Biochemist: The target is a YgjP-like metallopeptidase domain-containing protein from Leptotrichiaceae.

Its sequence is: MKILGYEIERKRVKNINVRIRQDGSVYISAPLNLHEKYIEDFLIKKRDWIEKNVSTFKKFTNAKNNLELYTDTSFILYLGKIYTLRVFQSQKFLININENVVEIHTDKVDKESIKNIVYTKIYYANAKILFKKRMDYYLNLTNNGSIKELRLSVMKTKWGICTPAKRKITLNIELMKKSLTEIDSVIIHEIAHLVHPNHSKDFYLYIDKYFKNYKEINKKLNKIL

The starting minibinder is: MRFELEVENFEGDRLQMDVKSAEQVLVLAAALREQGDTRSVRVYDADDPSRIPLAELNFPPPR

Computed backbone of the complex, before any changes:
């Protein structure tokens, strides 16, 4: 049913619940026995706040998202998890990564300085170790020997590139934001190009030998604009 | 990974947002902080039935 233009579903819930769906539409659940007047009164009181959040949601979830790090919001992504970022102005430089917190102690605390620290000291530094380790694991698992070059780069439109003739693989540093499983899916994808240059049926059958659920994981990964 | 944000204002009202990527979570959290009326944001993995928050973000009231 609809009240004040909102879609309402009665459910076995204790309270009225407001949900903004991925497409920006508003879905409301209400208790089975709550009189319609009380639902209407709730929505009249909350409408401005609901619509403000709908506007914010729609503005910032458009097809092209700006992935700028927000030191004021105190968050970064690392290996598929969200960490609280705490920045302390200090003459001594250090980085601590604990359960859900990344602490940065640095003399320059402006947004660009912090972004540079995150990309060089957290993403690139750890990607050098992790991507090499995971690459070597899958090269051995697939019996593909060694590659001549593993390059790390920040790329806007691709997670990885394979140049088979040169046995060169480039991986996107932005993958450090993704889970280990998602990182592995890109690595096995690029290794598969050493054997199958095209995205044929044989290419995907090859990947399936070594990596479970590749199509599902690849689908989620490629939905990033 | 799919995410759910639980957004709370300073009056104790709550709503939920369905978010399709961690990158969108970061952008939304920054926007919700700048909005000035958000007390907190809890971030959940939408596919995890345990309902253990991935993050809890508390914002001071505007001055």

Structural biologist: The complexes are computed models, and every binding outcome is a prediction rather than a measurement.

Biochemist: Could L15W boost the binder's affinity for the target?

Structural biologist: No, it is predicted to reduce binding sharply. L15, on the binder's second strand, rests against target V18, W49 and N53. Tryptophan reaches the same residues, but binder N9 loses its packing with target W49, and binder Q35 and D37 lose contacts with target K52. The bulky ring probably crowds the surrounding interface. The starting design remains the parent.

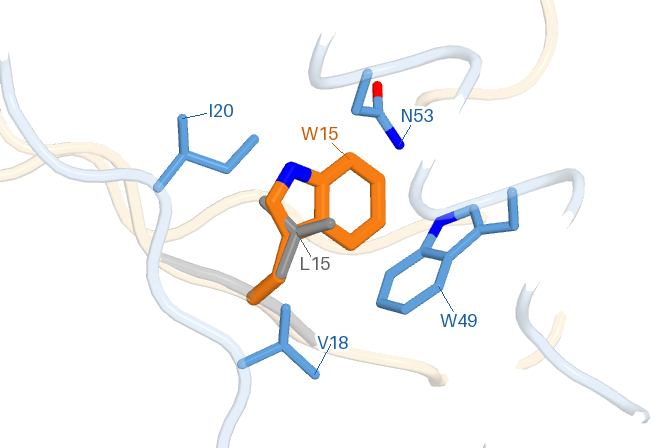
L15W near target V18, I20, W49 and N53, with the old binder laid onto the new pose, the old side chain gray, the new one orange and target residues blue. These views use one predicted model apiece and draw its polar contacts as dashes; some don't hold up in repeat predictions, and the text doesn't count them.

Biochemist: Is the Q16R variant worth synthesizing if my goal is tighter binding?

Structural biologist: Probably not; predicted binding looks unchanged. This second-strand residue pairs its backbone with those of target V18 and I20. Arginine gives up a hydrogen bond to target R19 and puts a like charge beside it, but the backbone pairing survives, which may matter more. Q16 stays.

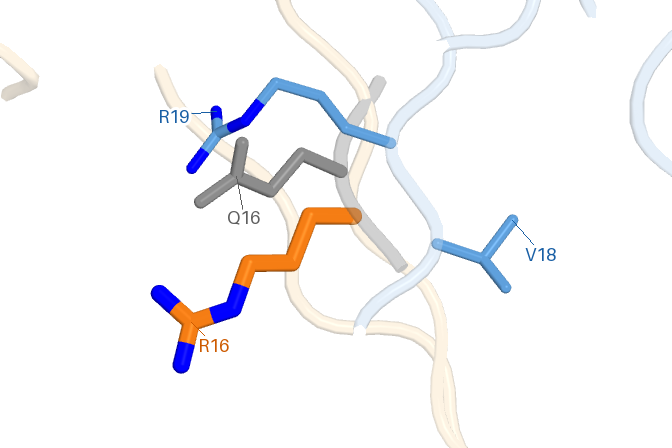
Q16R beside target V18 and R19.

Biochemist: Comment on whether A31G favours or disfavours binding to the target.

Structural biologist: It favours binding in the model. A31, in the binder's helix, leans on target F60, whereas glycine only grazes F60 and T56. The binder shifts, and its L32 comes to rest against target T56. Glycine usually costs helix stability, but removing the methyl may allow a better fit here. A31G joins the parent.

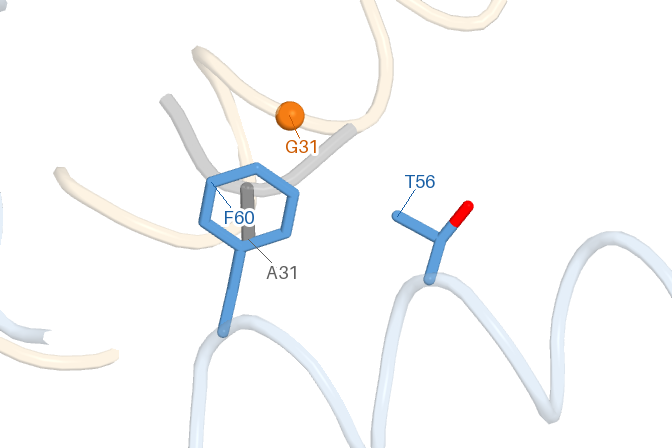
A31G beside target T56 and F60.

Biochemist: Could A30K strengthen binding?

Structural biologist: No, binding is expected to fall. In the parent, helix residue A30 lies against target F75, while lysine finds no lasting partner. A long, charged side chain seems a poor substitute for a methyl at this hydrophobic spot, so A30 stays.

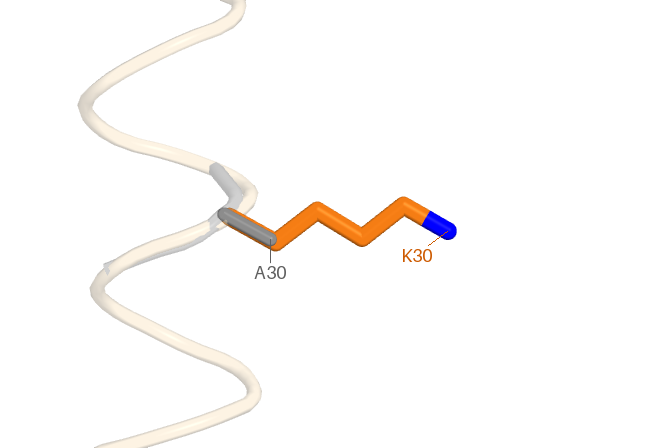
A30K, with the old binder laid onto the new pose and no target residue close enough to draw.

Biochemist: Is L26I worth making for tighter binding?

Structural biologist: Yes, likely worth it, as predicted binding improves. Helix residue L26 contacts target F75, I76, L77 and I82. Isoleucine keeps all but I82, and binder R33 gains a hydrogen bond to the backbone of target D72. Branching nearer the backbone may seat the helix better on this hydrophobic stretch. L26I is carried forward.

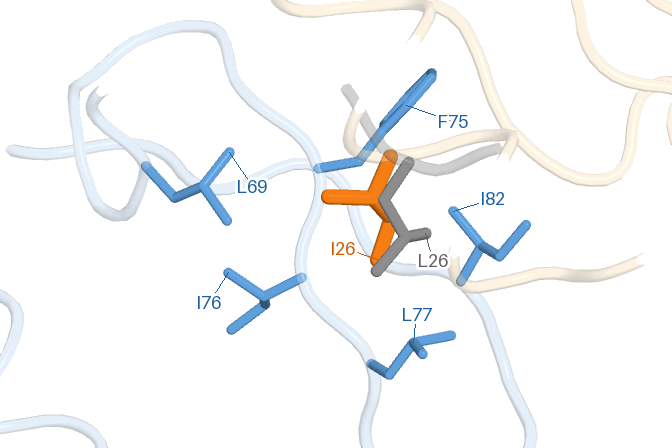
L26I among target L69, F75, I76, L77 and I82.

Biochemist: Does V27N favour or disfavour binding?

Structural biologist: It is predicted to favour it. V27, also in the helix, sits against target F60. Asparagine keeps that contact, reaches target L67 and hydrogen-bonds to its backbone, while binder I26 picks up target E68. The amide probably helps by anchoring the target loop with a bond that valine's side chain cannot make. V27N enters the parent.

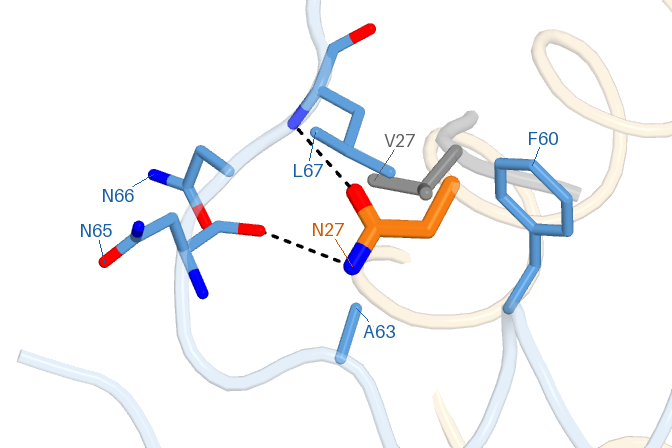
V27N near target F60, A63, N65, N66 and L67.

Biochemist: Could L32Y raise the affinity?

Structural biologist: No, modelled binding stays level. Helix residue L32 touches target T56; tyrosine does too, adding packing and a hydrogen bond with target N53. Other contacts appear along the helix, but binder Q35 loses its bond to N53 and its hold on target K52. Gains and losses seem to cancel, and L32 stays.

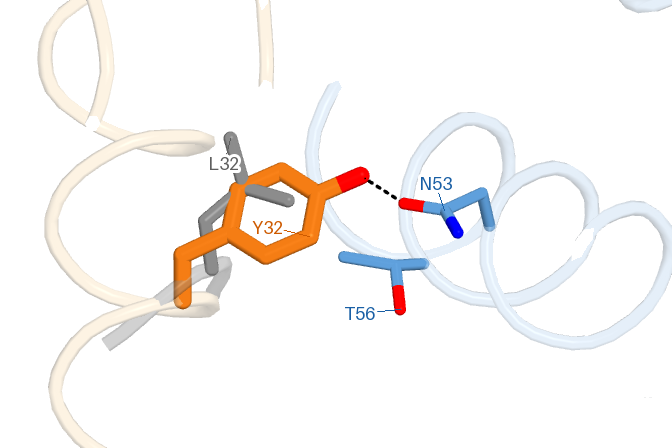
L32Y beside target N53 and T56.

Biochemist: Would E56I be worth synthesizing?

Structural biologist: No, it is predicted to bind worse. E56, on the binder's fourth strand, hydrogen-bonds through its backbone to target T84, and isoleucine does the same. The contacts don't explain the drop. The parent keeps E56.

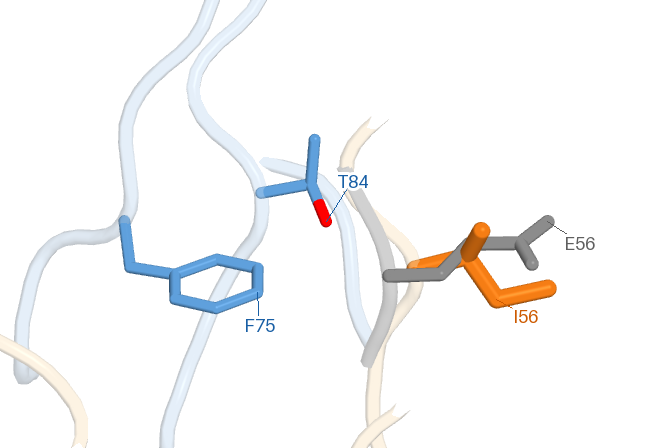
E56I near target F75 and T84.

Biochemist: Comment on whether I26M helps or hinders binding.

Structural biologist: It hinders binding in the prediction. Methionine still meets target F75, I76 and L77 but lets go of E68. Binder N27 also loses its packing with target L67, and binder L54 its backbone hydrogen bond to target N100. Leucine and methionine both trail isoleucine, suggesting that shape matters at this helix position as well as hydrophobicity. I26 stays.

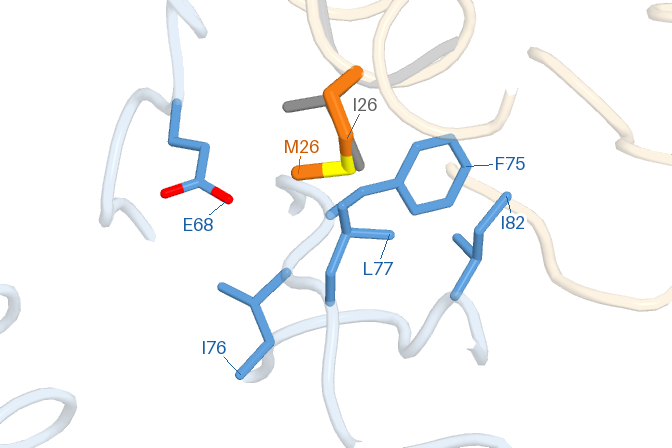
I26M among target E68, F75, I76, L77 and I82.

Biochemist: Could E56L boost binding?

Structural biologist: No, it is expected to reduce it. As in the isoleucine trial, the backbone bond to target T84 persists, so the contacts offer no cause. With both hydrophobic replacements faring worse, this strand position may prefer a polar or charged side chain. E56 is retained.

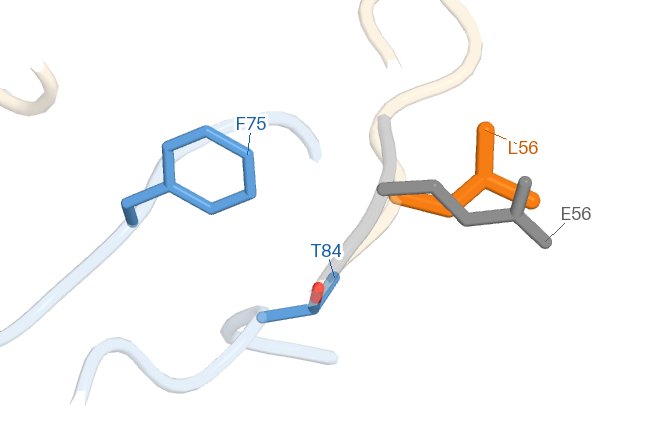
E56L near target F75 and T84.

Biochemist: Is K20F worth making if I want a tighter binder?

Structural biologist: Probably not; computed binding is about the same. K20, in a binder loop, lies near the like charge of target K223. Phenylalanine removes that pairing and rests on target Q22, so any repulsion there is probably minor. The parent is unchanged.

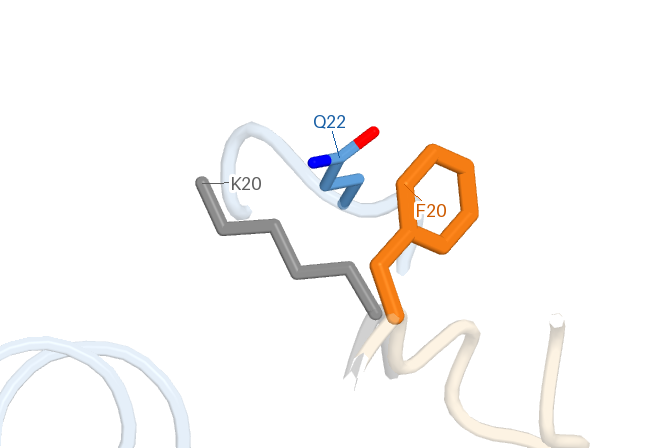
K20F beside target Q22.

Biochemist: Does K20H favour or disfavour binding?

Structural biologist: It does neither in the model. Histidine likewise trades proximity to target K223 for contact with target Q22. This loop position appears to tolerate quite different side chains, and K20 stays.

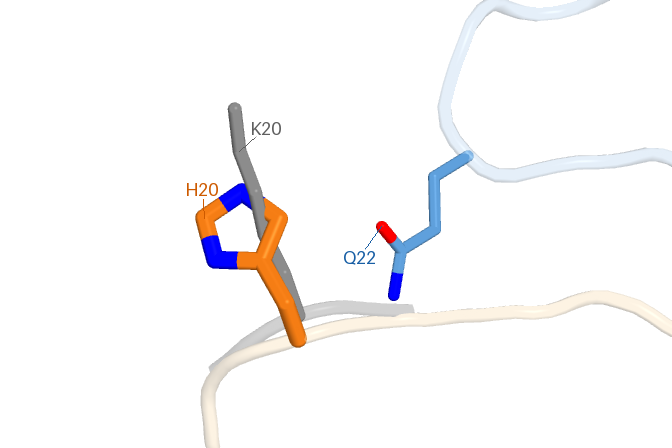
K20H beside target Q22.

Biochemist: Could N58I improve the affinity?

Structural biologist: No, predicted binding weakens. Asparagine and isoleucine both merely brush target T73 from the binder's fourth strand. Further along, binder L54 loses its backbone hydrogen bond to target N100, so the cost may come indirectly from how the strand sits. N58 is kept.

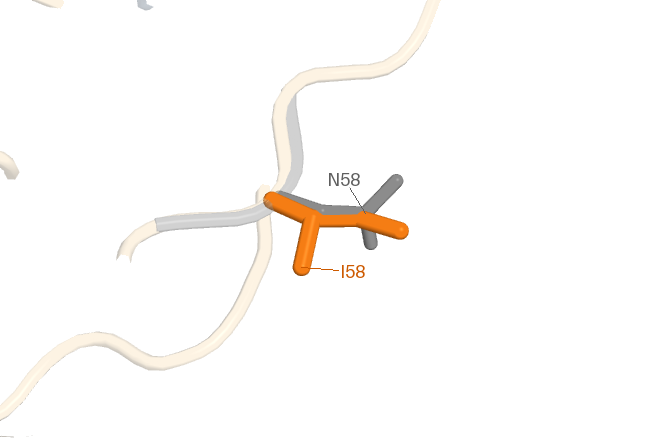
N58I, with no target residue close enough to draw.

Biochemist: Is the F3W variant worth synthesizing?

Structural biologist: Probably not; binding looks unchanged in the model. F3, on the binder's first strand, lies against target I82, as does tryptophan. Binder K20 gains contact with target Q22, without evident benefit. Either aromatic ring seems to serve, and the parent keeps F3.

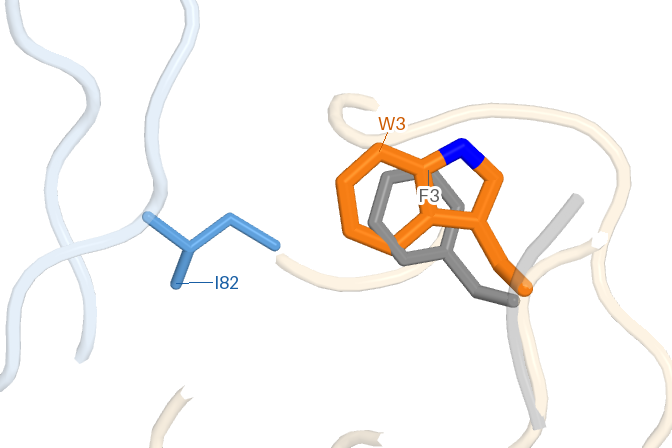
F3W beside target I82.

Biochemist: Comment on whether A29M favours or disfavours binding.

Structural biologist: It is predicted to disfavour binding strongly. Helix residue A29 faces target F75. Methionine still touches that ring, but binder E56 loses its backbone bond to target T84, and binder F59 comes away from target T73. There is probably room only for a small side chain, with a larger one prying the fourth strand off the target. A29 stays.

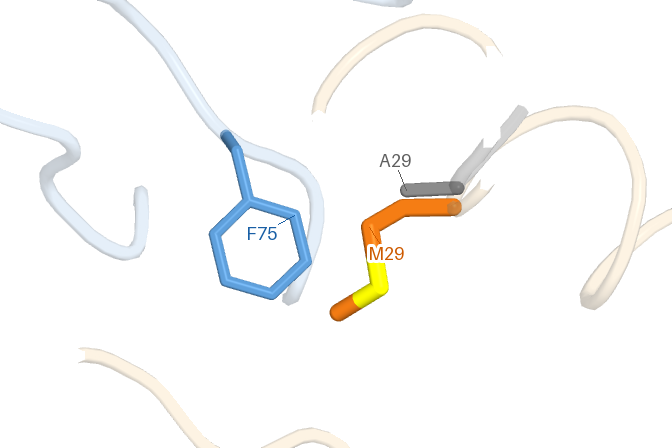
A29M beside target F75.

Biochemist: Could Q35F tighten binding?

Structural biologist: No, it is expected to loosen it. From the binder's helix, Q35 lies along target K52 and hydrogen-bonds to target N53 and T56. Phenylalanine keeps just the backbone bond to K52 and turns to target F60, while binder D37 loses its packing with K52. The aromatic contact apparently cannot replace the amide's hydrogen bonds. Q35 remains.

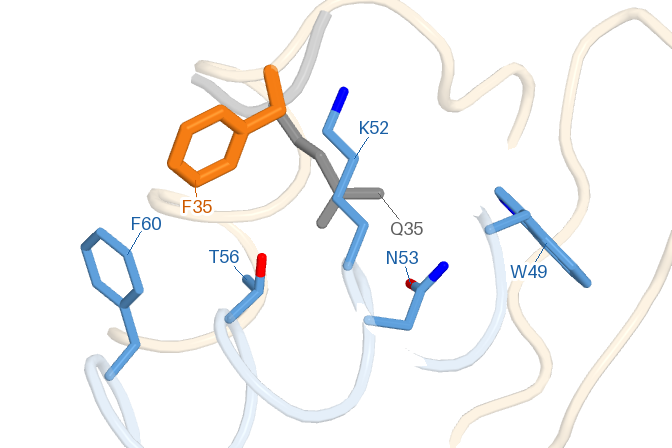
Q35F among target W49, K52, N53, T56 and F60.

Biochemist: Would V7I be worth making for stronger binding?

Structural biologist: Probably not; the prediction is level with the parent. Either residue only skims target W49 and N53 from the binder's first strand, so the extra carbon probably buries little surface. A salt bridge appears between binder E11 and target K46 but brings no clear gain. V7 stays.

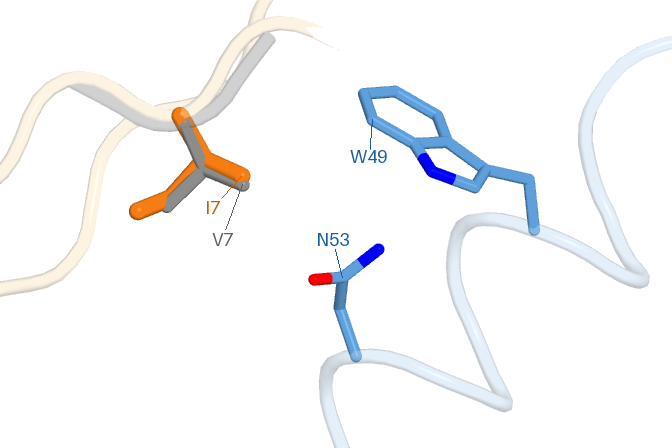
V7I near target W49 and N53.

Biochemist: Does V43K work for or against binding?

Structural biologist: Against it, in the model. V43, on the binder's third strand, touches target F75, whereas lysine makes no stable target contact. Binder L28 gains contact with target F60, but binder F3 leaves target I82 and binder L54 loses its bond to target N100. A long, charged side chain probably disturbs this hydrophobic cluster. The parent keeps V43.

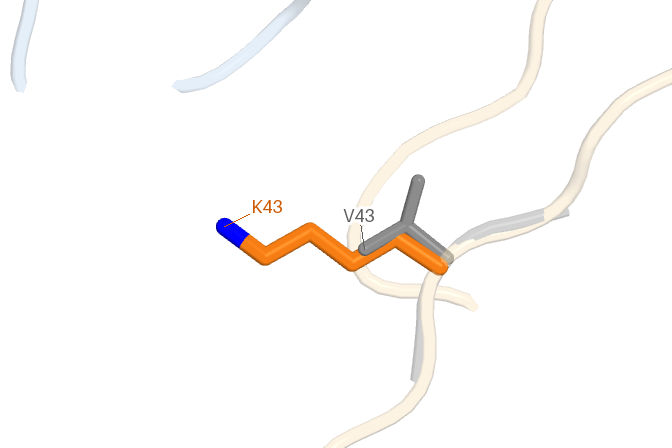
V43K, with the old binder laid onto the new pose and no target residue near enough to draw.

Biochemist: Which design comes out best overall?

Structural biologist: The one carrying L26I+V27N+A31G, all in the helix. It is predicted to bind far better than the starting design, and its interface is modelled with confidence.

Its sequence is: MRFELEVENFEGDRLQMDVKSAEQVINLAAGLREQGDTRSVRVYDADDPSRIPLAELNFPPPR

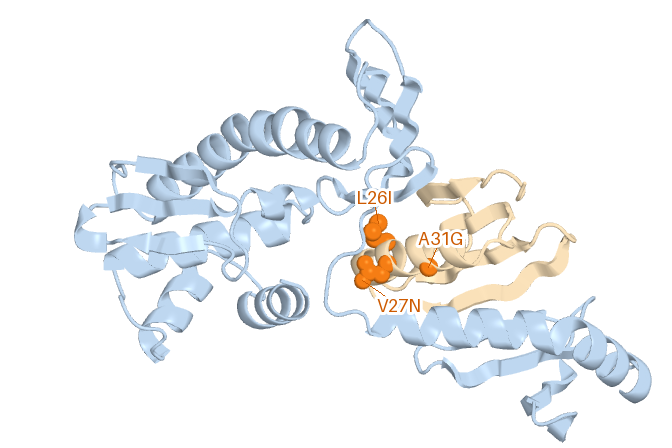
The whole final complex, with the target pale blue, the binder pale orange and the changes L26I+V27N+A31G as orange spheres.

Biochemist: What does this target want from a binder?

Structural biologist: The predictions favour a paired strand and a closely fitted helix. Binder Q16 and D18 provide backbone pairing along target V18 to I20, with binder L15 and M17 supplying hydrophobic packing. Acidic binder residues meet the target's positive charges: E4 and D18 pair with target R19, D13 with target K46, and D37 with target K52.

Around target F75, the models prefer compact hydrophobic side chains on the binder: isoleucine at 26, alanine at 29 and 30, and valine at 43. They favour glycine over alanine at 31, and amides where hydrogen bonds are available, with binder N27 reaching the backbone of target L67 and binder Q35 reaching target N53 and T56. On the fourth strand, they favour keeping E56 and N58 polar and preserving the backbone bonds to target T84 and N100.

Binder positions 3, 7, 16, 20 and 32 tolerate the changes tried, without predicted gain. The predictions argue against lysine at 30 or 43, methionine at 26, phenylalanine at 35 and, most strongly, added bulk at 15 or 29, where a larger residue keeps its own contacts while others across the interface are lost.